The binder covered a largely nonpolar, loop-rich surface of an Ig-like domain-containing protein from Strongyloidea. This surface comprised the target's N-terminal segment, a second patch of aromatic and aliphatic side chains, and several charged residues. All structures and binding effects described here were computed, and none has been tested experimentally.

Target sequence: MTRLLLIASAPPFLRLPAGSIFYEVLDARPPKVLGGVTRASEGDRVELHCPVFGYPQPYTRWEKDGEPLDRSLPIEYDGDTLILMSVDDTMSGIYTCIADNSFPLFDDGPSLPHELHYFQKFVVDR

Starting binder sequence: QYEKMKKSVEKRQRGVKQLKSLLEEWKKGGKGPEEIIFLFHSAKGTSEDFLEYLEEEGDEYAELKKALRKIIKSAKELMPDVLKVYQ

In silico complex, binder last:
């Protein structure tokens, strides 16, 4: 960052790779981004990415079909990336990356949460 | 506290002007894409968050809410240019 930006804080935003398919839902609050479909075969190792930026650096968490991930699932995390270790068709569904950070909007104001929701569909072919 | 809110809204107004300037520089030499992307989300996103916060506080902030809506509109008008930077 080679110059002083007049605004130092930013709520979470995504920077998806060039050519990615996505759609930002107009005027949704919290901001909502709809990603593409990831397909896999049974037994595959699959990475679901959530390349989130913002200041302060956002934290991320994942949900499936609107619920926290089942801890019994064969999953791992690599930073903001969710790793599905050996998929089966019960793991198909809508995965949501939820990013949040906190900052005040004005001097001496309350530190407020700011969120972004990124939805991706995952399909396991039998 | 109103005075601090007003100063913060004015900072966001200047942020959109800075964004316009960075976009003009980028068009000439293609420099500064991260700064443009960050400032776009900062100016637009924090203004949207601020507007939402003030809507919960009632009608006494009508002038600030009006200014924030203008800031958001101005940032949205720059979106086609910002999208080119994402490439």
């Amino acid at each position: 960052m080679t110059r002083l930006l007049l605004i130092a804080s930013a709520p979470p935003f995504l920077r998806l790779p060039a050519g990615s398919i996505f759609y930002e839902v107009l005027d949704a609050r919290p901001p909502k981004v709809l990603g593409g479909v990831t397909r896999a075969s049974e037994g595959d190792r699959v990475e679901l990415h959530c390349p989130v930026f913002g200041y302060p650096q956002p934290y991320t968490r994942w949900e499936k079909d609107g619920e926290p991930l089942d801890r019994s699932l064969p999953i791992e995390y690599d930073g903001d990336t969710l790793i599905l270790m050996s998929v089966d068709d019960t793991m198909s569904g809508i995965y949501t990356c939820i990013a949040d950070n906190s900052f005040p909007l004005f001097d001496d104001g309350p530190s407020l949460p700011h969120e972004l929701h990124y939805f991706q569909k995952f399909v396991v072919d039998r | 506290q109103y005075e601090k809110m007003k100063k913060s809204v004015e900072k966001r107004q200047r942020g959109v002007k800075q964004l316009k300037s960075l976009l003009e520089e980028w068009k000439k030499g293609g420099k500064g894409p991260e700064e443009i992307i960050f400032l776009f989300h900062s100016a637009k996103g924090t203004s949207e968050d601020f507007l939402e916060y003030l809507e919960e506080e009632g009608d006494e902030y009508a002038e600030l809410k009006k200014a924030l809506r203008k800031i958001i509109k101005s940032a949205k008008e720059l979106m086609p240019d910002v999208l080119k930077v994402y490439q």

The 87-residue minibinder engaged the target mainly through helices 1 and 2. Each variant was built from and compared with the template, meaning the best design up to that point.

## Variant 1

With S8E, E35V, I37R and F38I together, predicted binding was much weaker. Binder F38 in helix 2 had lain against target L5, A8, A10, F13 and Y55, whereas the smaller isoleucine reached only F13. V35 and R37 made no steady target contact, and E8 lost the serine's hydrogen bond to the target L105 backbone. The losses were too widespread to blame on one change.

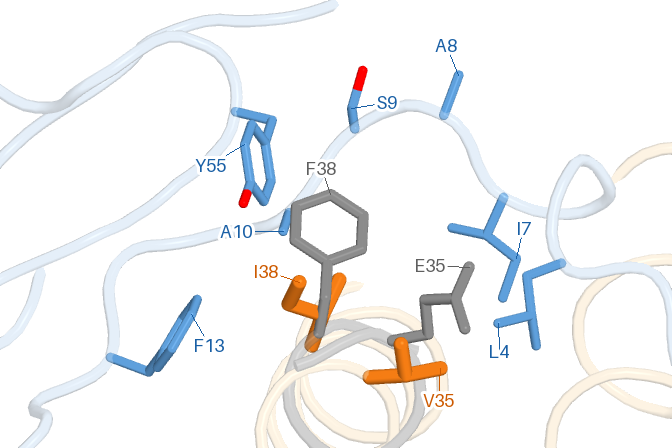
F38I and E35V near target I7, A10, F13 and Y55, with old side chains in gray, new ones in orange and target residues in blue. Throughout, dashed lines are the polar contacts of just the one model drawn; the text goes by what most predictions agree on, which may be fewer bonds.

## Variant 2

S42M, in helix 2, was predicted to diminish binding sharply. The serine had nestled against target I7 and A10 and hydrogen-bonded to the S9 backbone. Methionine kept none of these interactions, suggesting that it was too long for the space beside this loop.

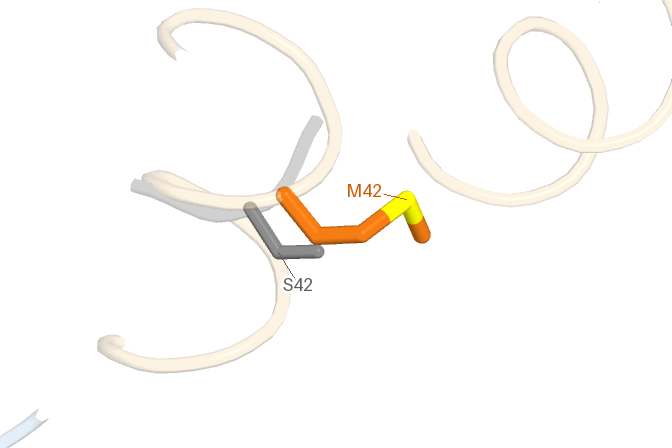
S42M, with the old binder overlaid on the new pose and no target residue near enough to draw.

## Variant 3

F38N gave weaker predicted binding. Asparagine formed a hydrogen bond to target Y55 but gave up the ring's contacts with L5, A8, A10 and F13. The new polar interaction apparently could not replace broad coverage of a nonpolar patch.

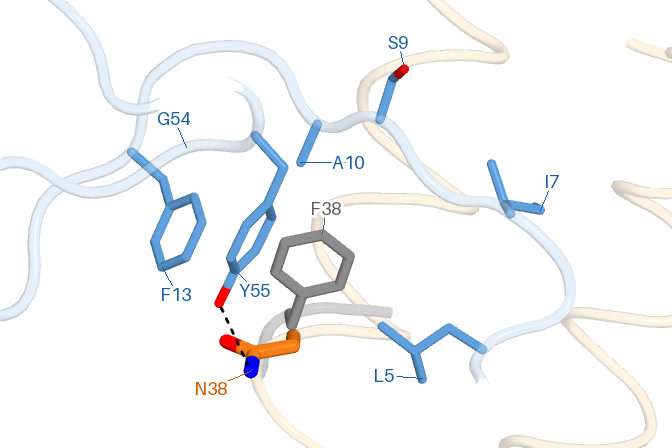
F38N among target L5, A10, F13 and Y55.

## Variant 4

R12L, in helix 1, was predicted to boost binding. Leucine preserved the arginine's contact with target I7 but lost its hydrogen bond to the L105 backbone. A compact, uncharged side chain may have suited these aliphatic surroundings better. This variant became the template.

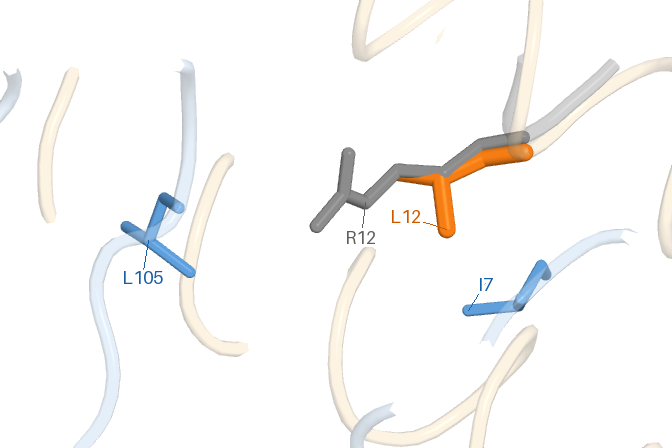
R12L beside target I7 and L105.

## Variant 5

Combining G15L, T46V, F50N and Y86E left predicted binding far weaker. In helix 2, V46 gained contact with target F103, but N50 retained only L105 of the L105 and F106 pair that phenylalanine had covered. E86, in helix 3, lost the tyrosine's contact with target R15, and binder L15 only grazed target L4. Reduced aromatic contact plausibly contributed, although no change was isolated.

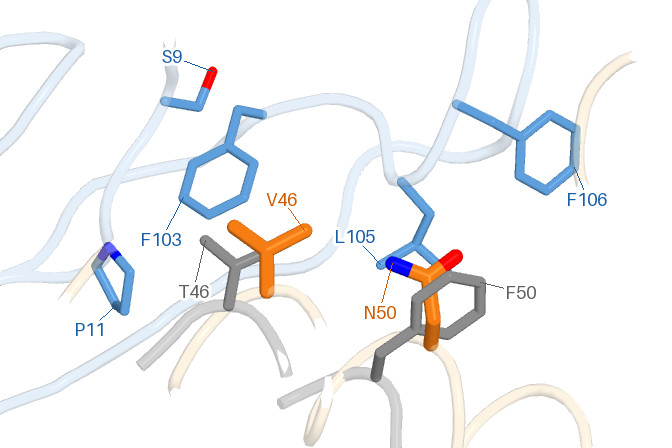
T46V and F50N near target F103, L105 and F106.

## Variant 6

Q13E left predicted binding essentially unchanged. Neither glutamine nor glutamate at this helix 1 position touched the target steadily, which probably explained why the added charge was tolerated. The change was not retained.

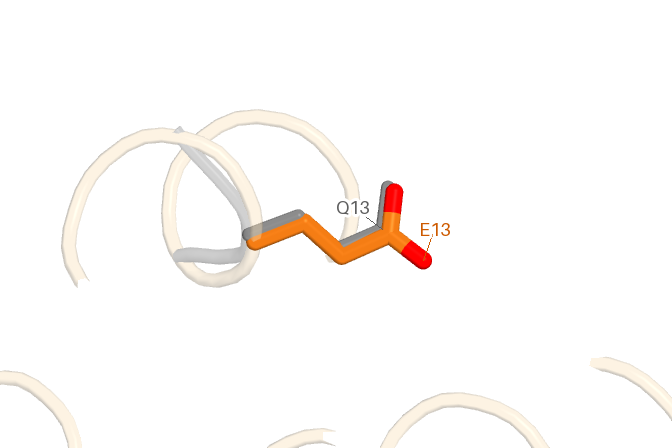
Q13E, with no target residue close enough to appear.

## Variant 7

Predicted binding was weaker with K4R. Near the start of helix 1, lysine had formed a salt bridge with target D108. Arginine still lay against D107 and D108 but traded that bridge for a hydrogen bond to the D107 backbone. Preserving the positive charge thus did not preserve the ion pair, a likely reason for the decline.

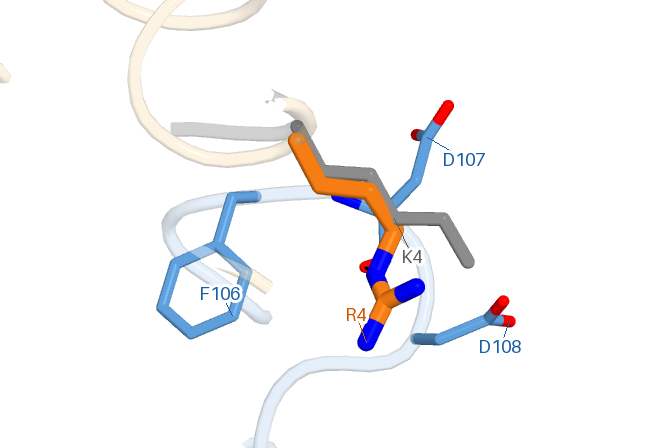
K4R beside target D107 and D108.

## Variant 8

E25L, A43L, E48R and F50M together had little effect on predicted binding. Binder positions 25 and 48 lost their salt bridges to target R3 and R29, respectively, and M50 lost contact with F106. Meanwhile, binder L43 settled against target I7, R48 reached target P31, and binder E55 paired with R29. These gains may have offset the losses, and the template was kept.

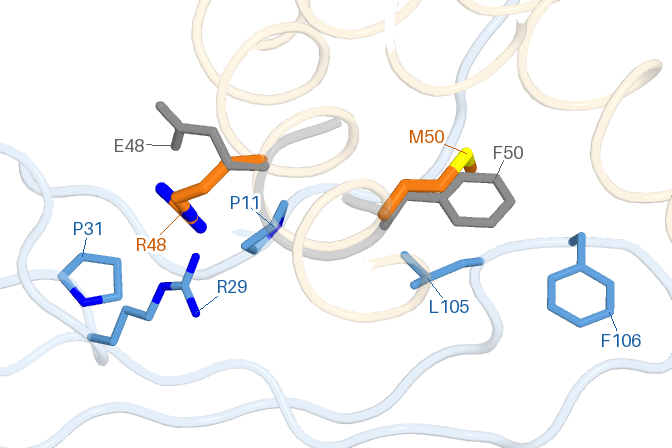
F50M and E48R near target R29, P31, L105 and F106.

## Variant 9

L12F was predicted to diminish binding. Phenylalanine touched target I7 just as leucine had, so the contacts did not explain the difference. Given the earlier R12L result, the site seemed to prefer a medium-sized aliphatic group to either a charge or a ring.

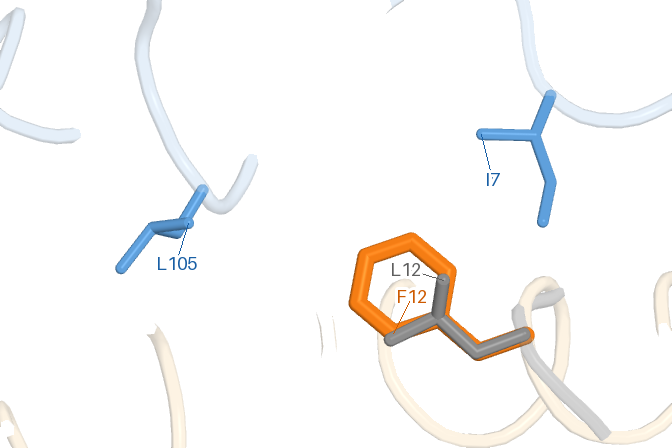
L12F next to target I7 and L105.

## Variant 10

The set Q1M, S8D, L22W and A43L produced much weaker predicted binding. Binder M1 remained against target F106, while D8 hydrogen-bonded to the backbone of D107 instead of L105. W22 lost the leucine's contact with target R3, and L43 found no steady partner. Binder Q18 also lost its bonds to the target L4 and L6 backbone, suggesting a disturbed fit along helix 1.

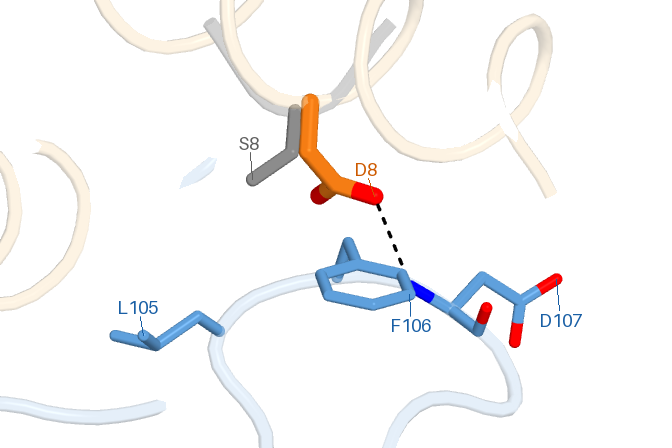
S8D near target L105, F106 and D107.

## Variant 11

Q18M, E35F, F38M and Y86F were jointly predicted to diminish binding. Binder M18 could not reproduce the glutamine's hydrogen bonds to the target L4 and L6 backbone. M38 touched only target F13 and G54, leaving much of the ring's former patch uncovered. F35 shifted to target R3 and I7 and F86 stayed against R15, but these contacts apparently did not compensate.

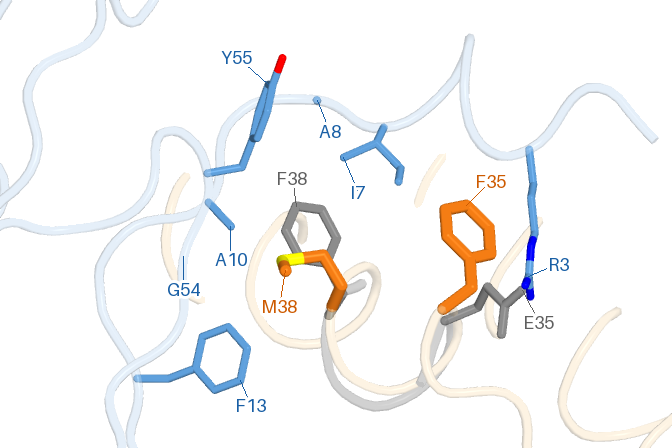
F38M and E35F near target R3, I7, F13 and G54.

## Variant 12

With K11Q, E25Q, E34N and F50H, predicted binding became far weaker. Binder Q11 and H50 gained hydrogen bonds to the backbone of target L6 and L105, respectively, but H50 lost contact with F106. Q25 no longer paired with target R3, and N34 replaced a salt bridge to R15 with a hydrogen bond. The added bonds seemingly failed to offset the lost aromatic and ionic interactions.

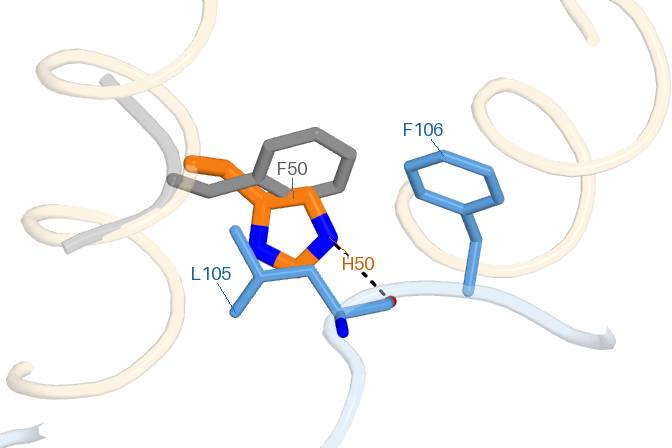
F50H beside target L105 and F106.

## Variant 13

K11R, G32P, E35L and S42E were together predicted to diminish binding greatly. Binder E42 lost the serine's bond to target S9 and only brushed the loop, echoing the poor fit of methionine. R11 lost contact with target L6, L35 moved to I7, and P32 lay in a binder loop without steady target contact. Crowding at position 42 was a plausible cause, though not isolated here.

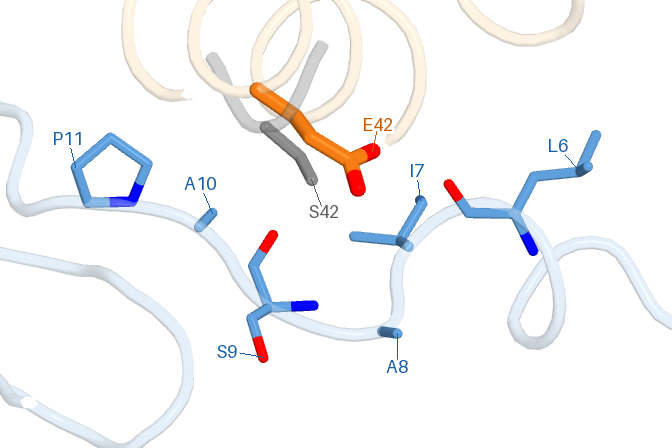
S42E against the target loop from L6 to P11.

## Variant 14

On its own, F50M yielded weaker predicted binding. Methionine stayed against target L105 but lost F106, pointing to a preference for contact between the aromatic rings. The result also suggested that the accompanying changes in variant 8 had masked this cost.

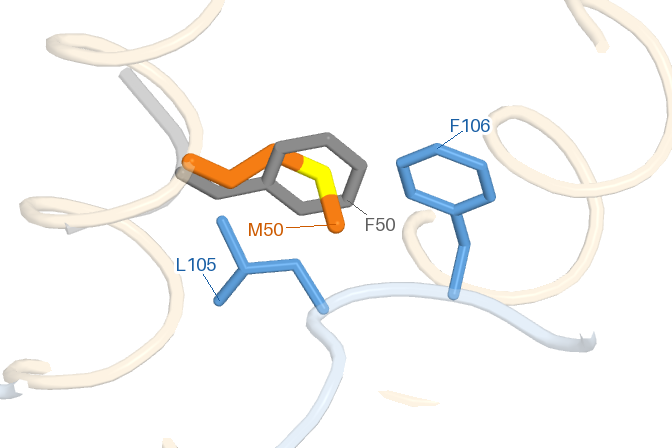
F50M beside target L105 and F106.

## Variant 15

Predicted binding was stronger with E34D, S42A, A43V and D49N, all in helix 2. Binder D34 maintained the salt bridge to target R15. A42 gave up the bond to S9 but fitted against I7 and A10, while V43 only skimmed I7. N49 hydrogen-bonded to target R29 and H114, although both it and binder E48 lost salt bridges to R29. Elsewhere, binder K11 and L39 gained contact with target I7 and L5, respectively. A closer nonpolar fit may have helped, but no single change could be credited. All four entered the template.

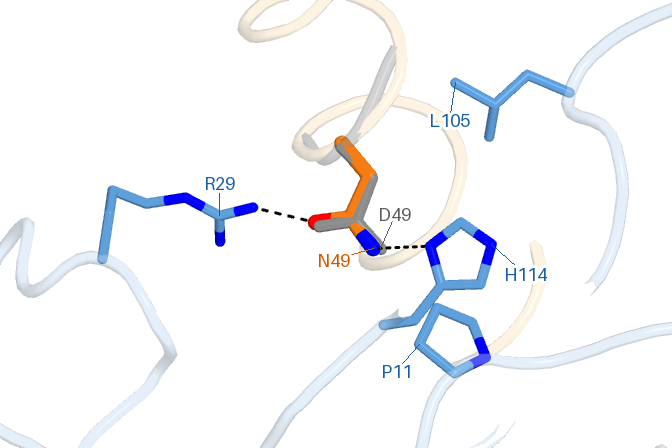
D49N near target R29 and H114.

## Variant 16

M5K, Q18E, E25K and D34E made no appreciable difference to predicted binding and were not carried forward. Binder K5 still lay against target F106, and E34 still paired with R15. However, E18 and K25 lost steady contact with the target's N-terminal segment. The contacts did not reveal why this was tolerated, but the Q18 hydrogen bonds appeared dispensable in this setting.

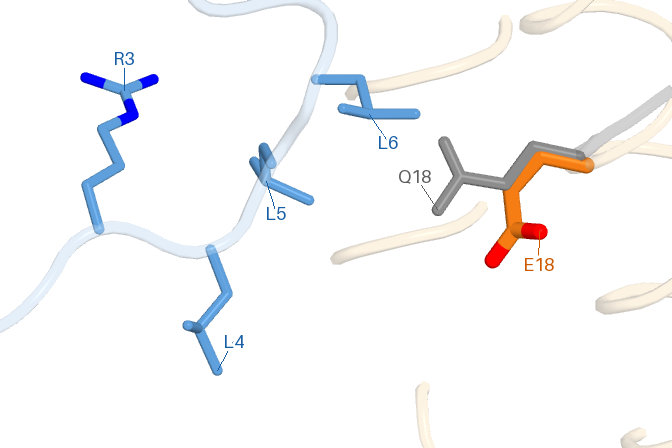
Q18E near target R3, L4, L5 and L6.

## Variant 17

After E25R, predicted binding remained about the same, and the template was retained. The charge reversal in helix 1 removed the salt bridge to target R3, and binder L22 also lost contact with that arginine. This ion pair therefore seemed to contribute little.

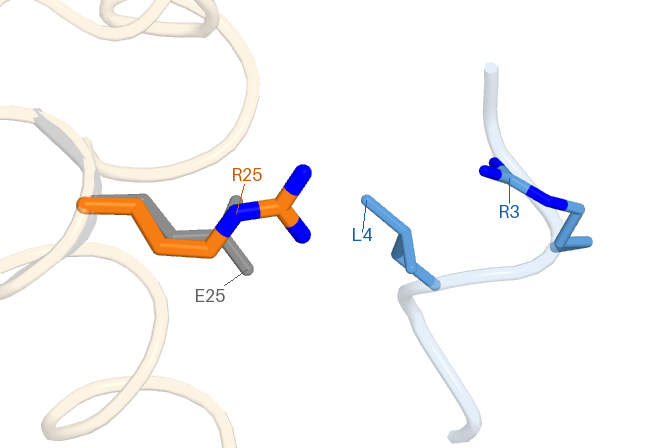
E25R near target R3 and L4.

## Variant 18

G15E, E35R, I37A and A42G were predicted to diminish binding substantially. Binder A37 and G42 barely reached the target, whereas their predecessors had covered F13 and R15, and I7 and A10, respectively. R35 lost contact with target L5, E15 only grazed A8, and binder Q18 lost its backbone bonds. Thinning the nonpolar face of helix 2 probably contributed, though the effects could not be separated.

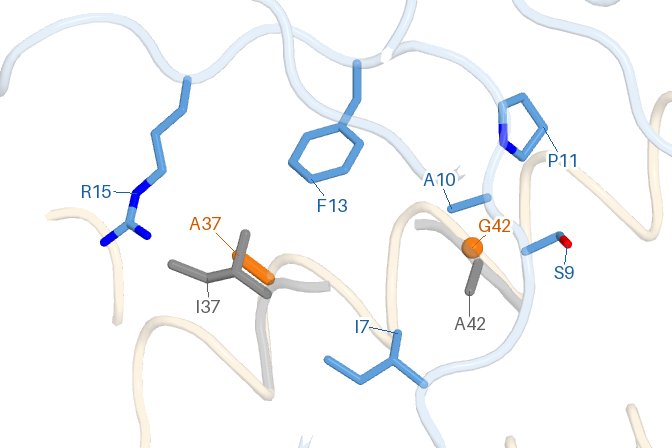
A42G and I37A near target I7, A10, F13 and R15.

## Final design and target preferences

Variant 15 was the best design overall, with stronger predicted binding than the starting binder and a confidently modeled interface. It carried R12L, E34D, S42A, A43V and D49N.

Final binder sequence: QYEKMKKSVEKLQRGVKQLKSLLEEWKKGGKGPDEIIFLFHAVKGTSENFLEYLEEEGDEYAELKKALRKIIKSAKELMPDVLKVYQ

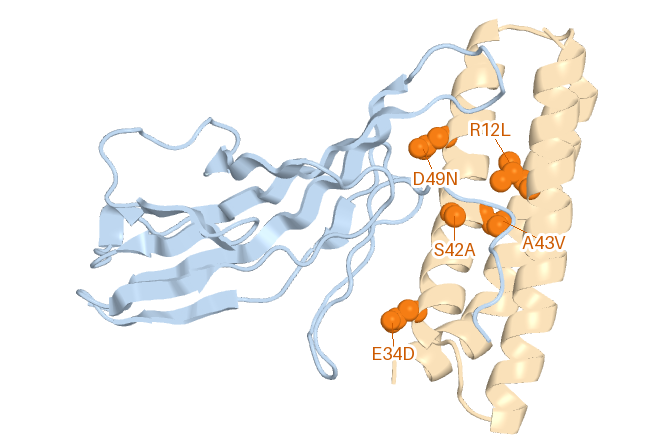
The final complex, with the target in pale blue, the binder in pale orange and side chains that differ from the start as orange spheres.

The predictions favored phenylalanine at binder position 38, covering the target patch around A10, F13 and Y55, and at position 50, spanning target L105 and F106. They favored a small side chain at 42, either serine or alanine, leucine at 12, and lysine at 4 opposite target D108. Combined changes gave less direct support for keeping S8, G15, I37 and an acidic residue at 34 facing target R15. Positions 13 and 25 tolerated altered charge.

The modeled results argued against long side chains at 42, a ring at 12, and exchanging either key phenylalanine for a polar or flexible residue. Overall, they favored close nonpolar coverage of the target's loops, which new hydrogen bonds did not replace.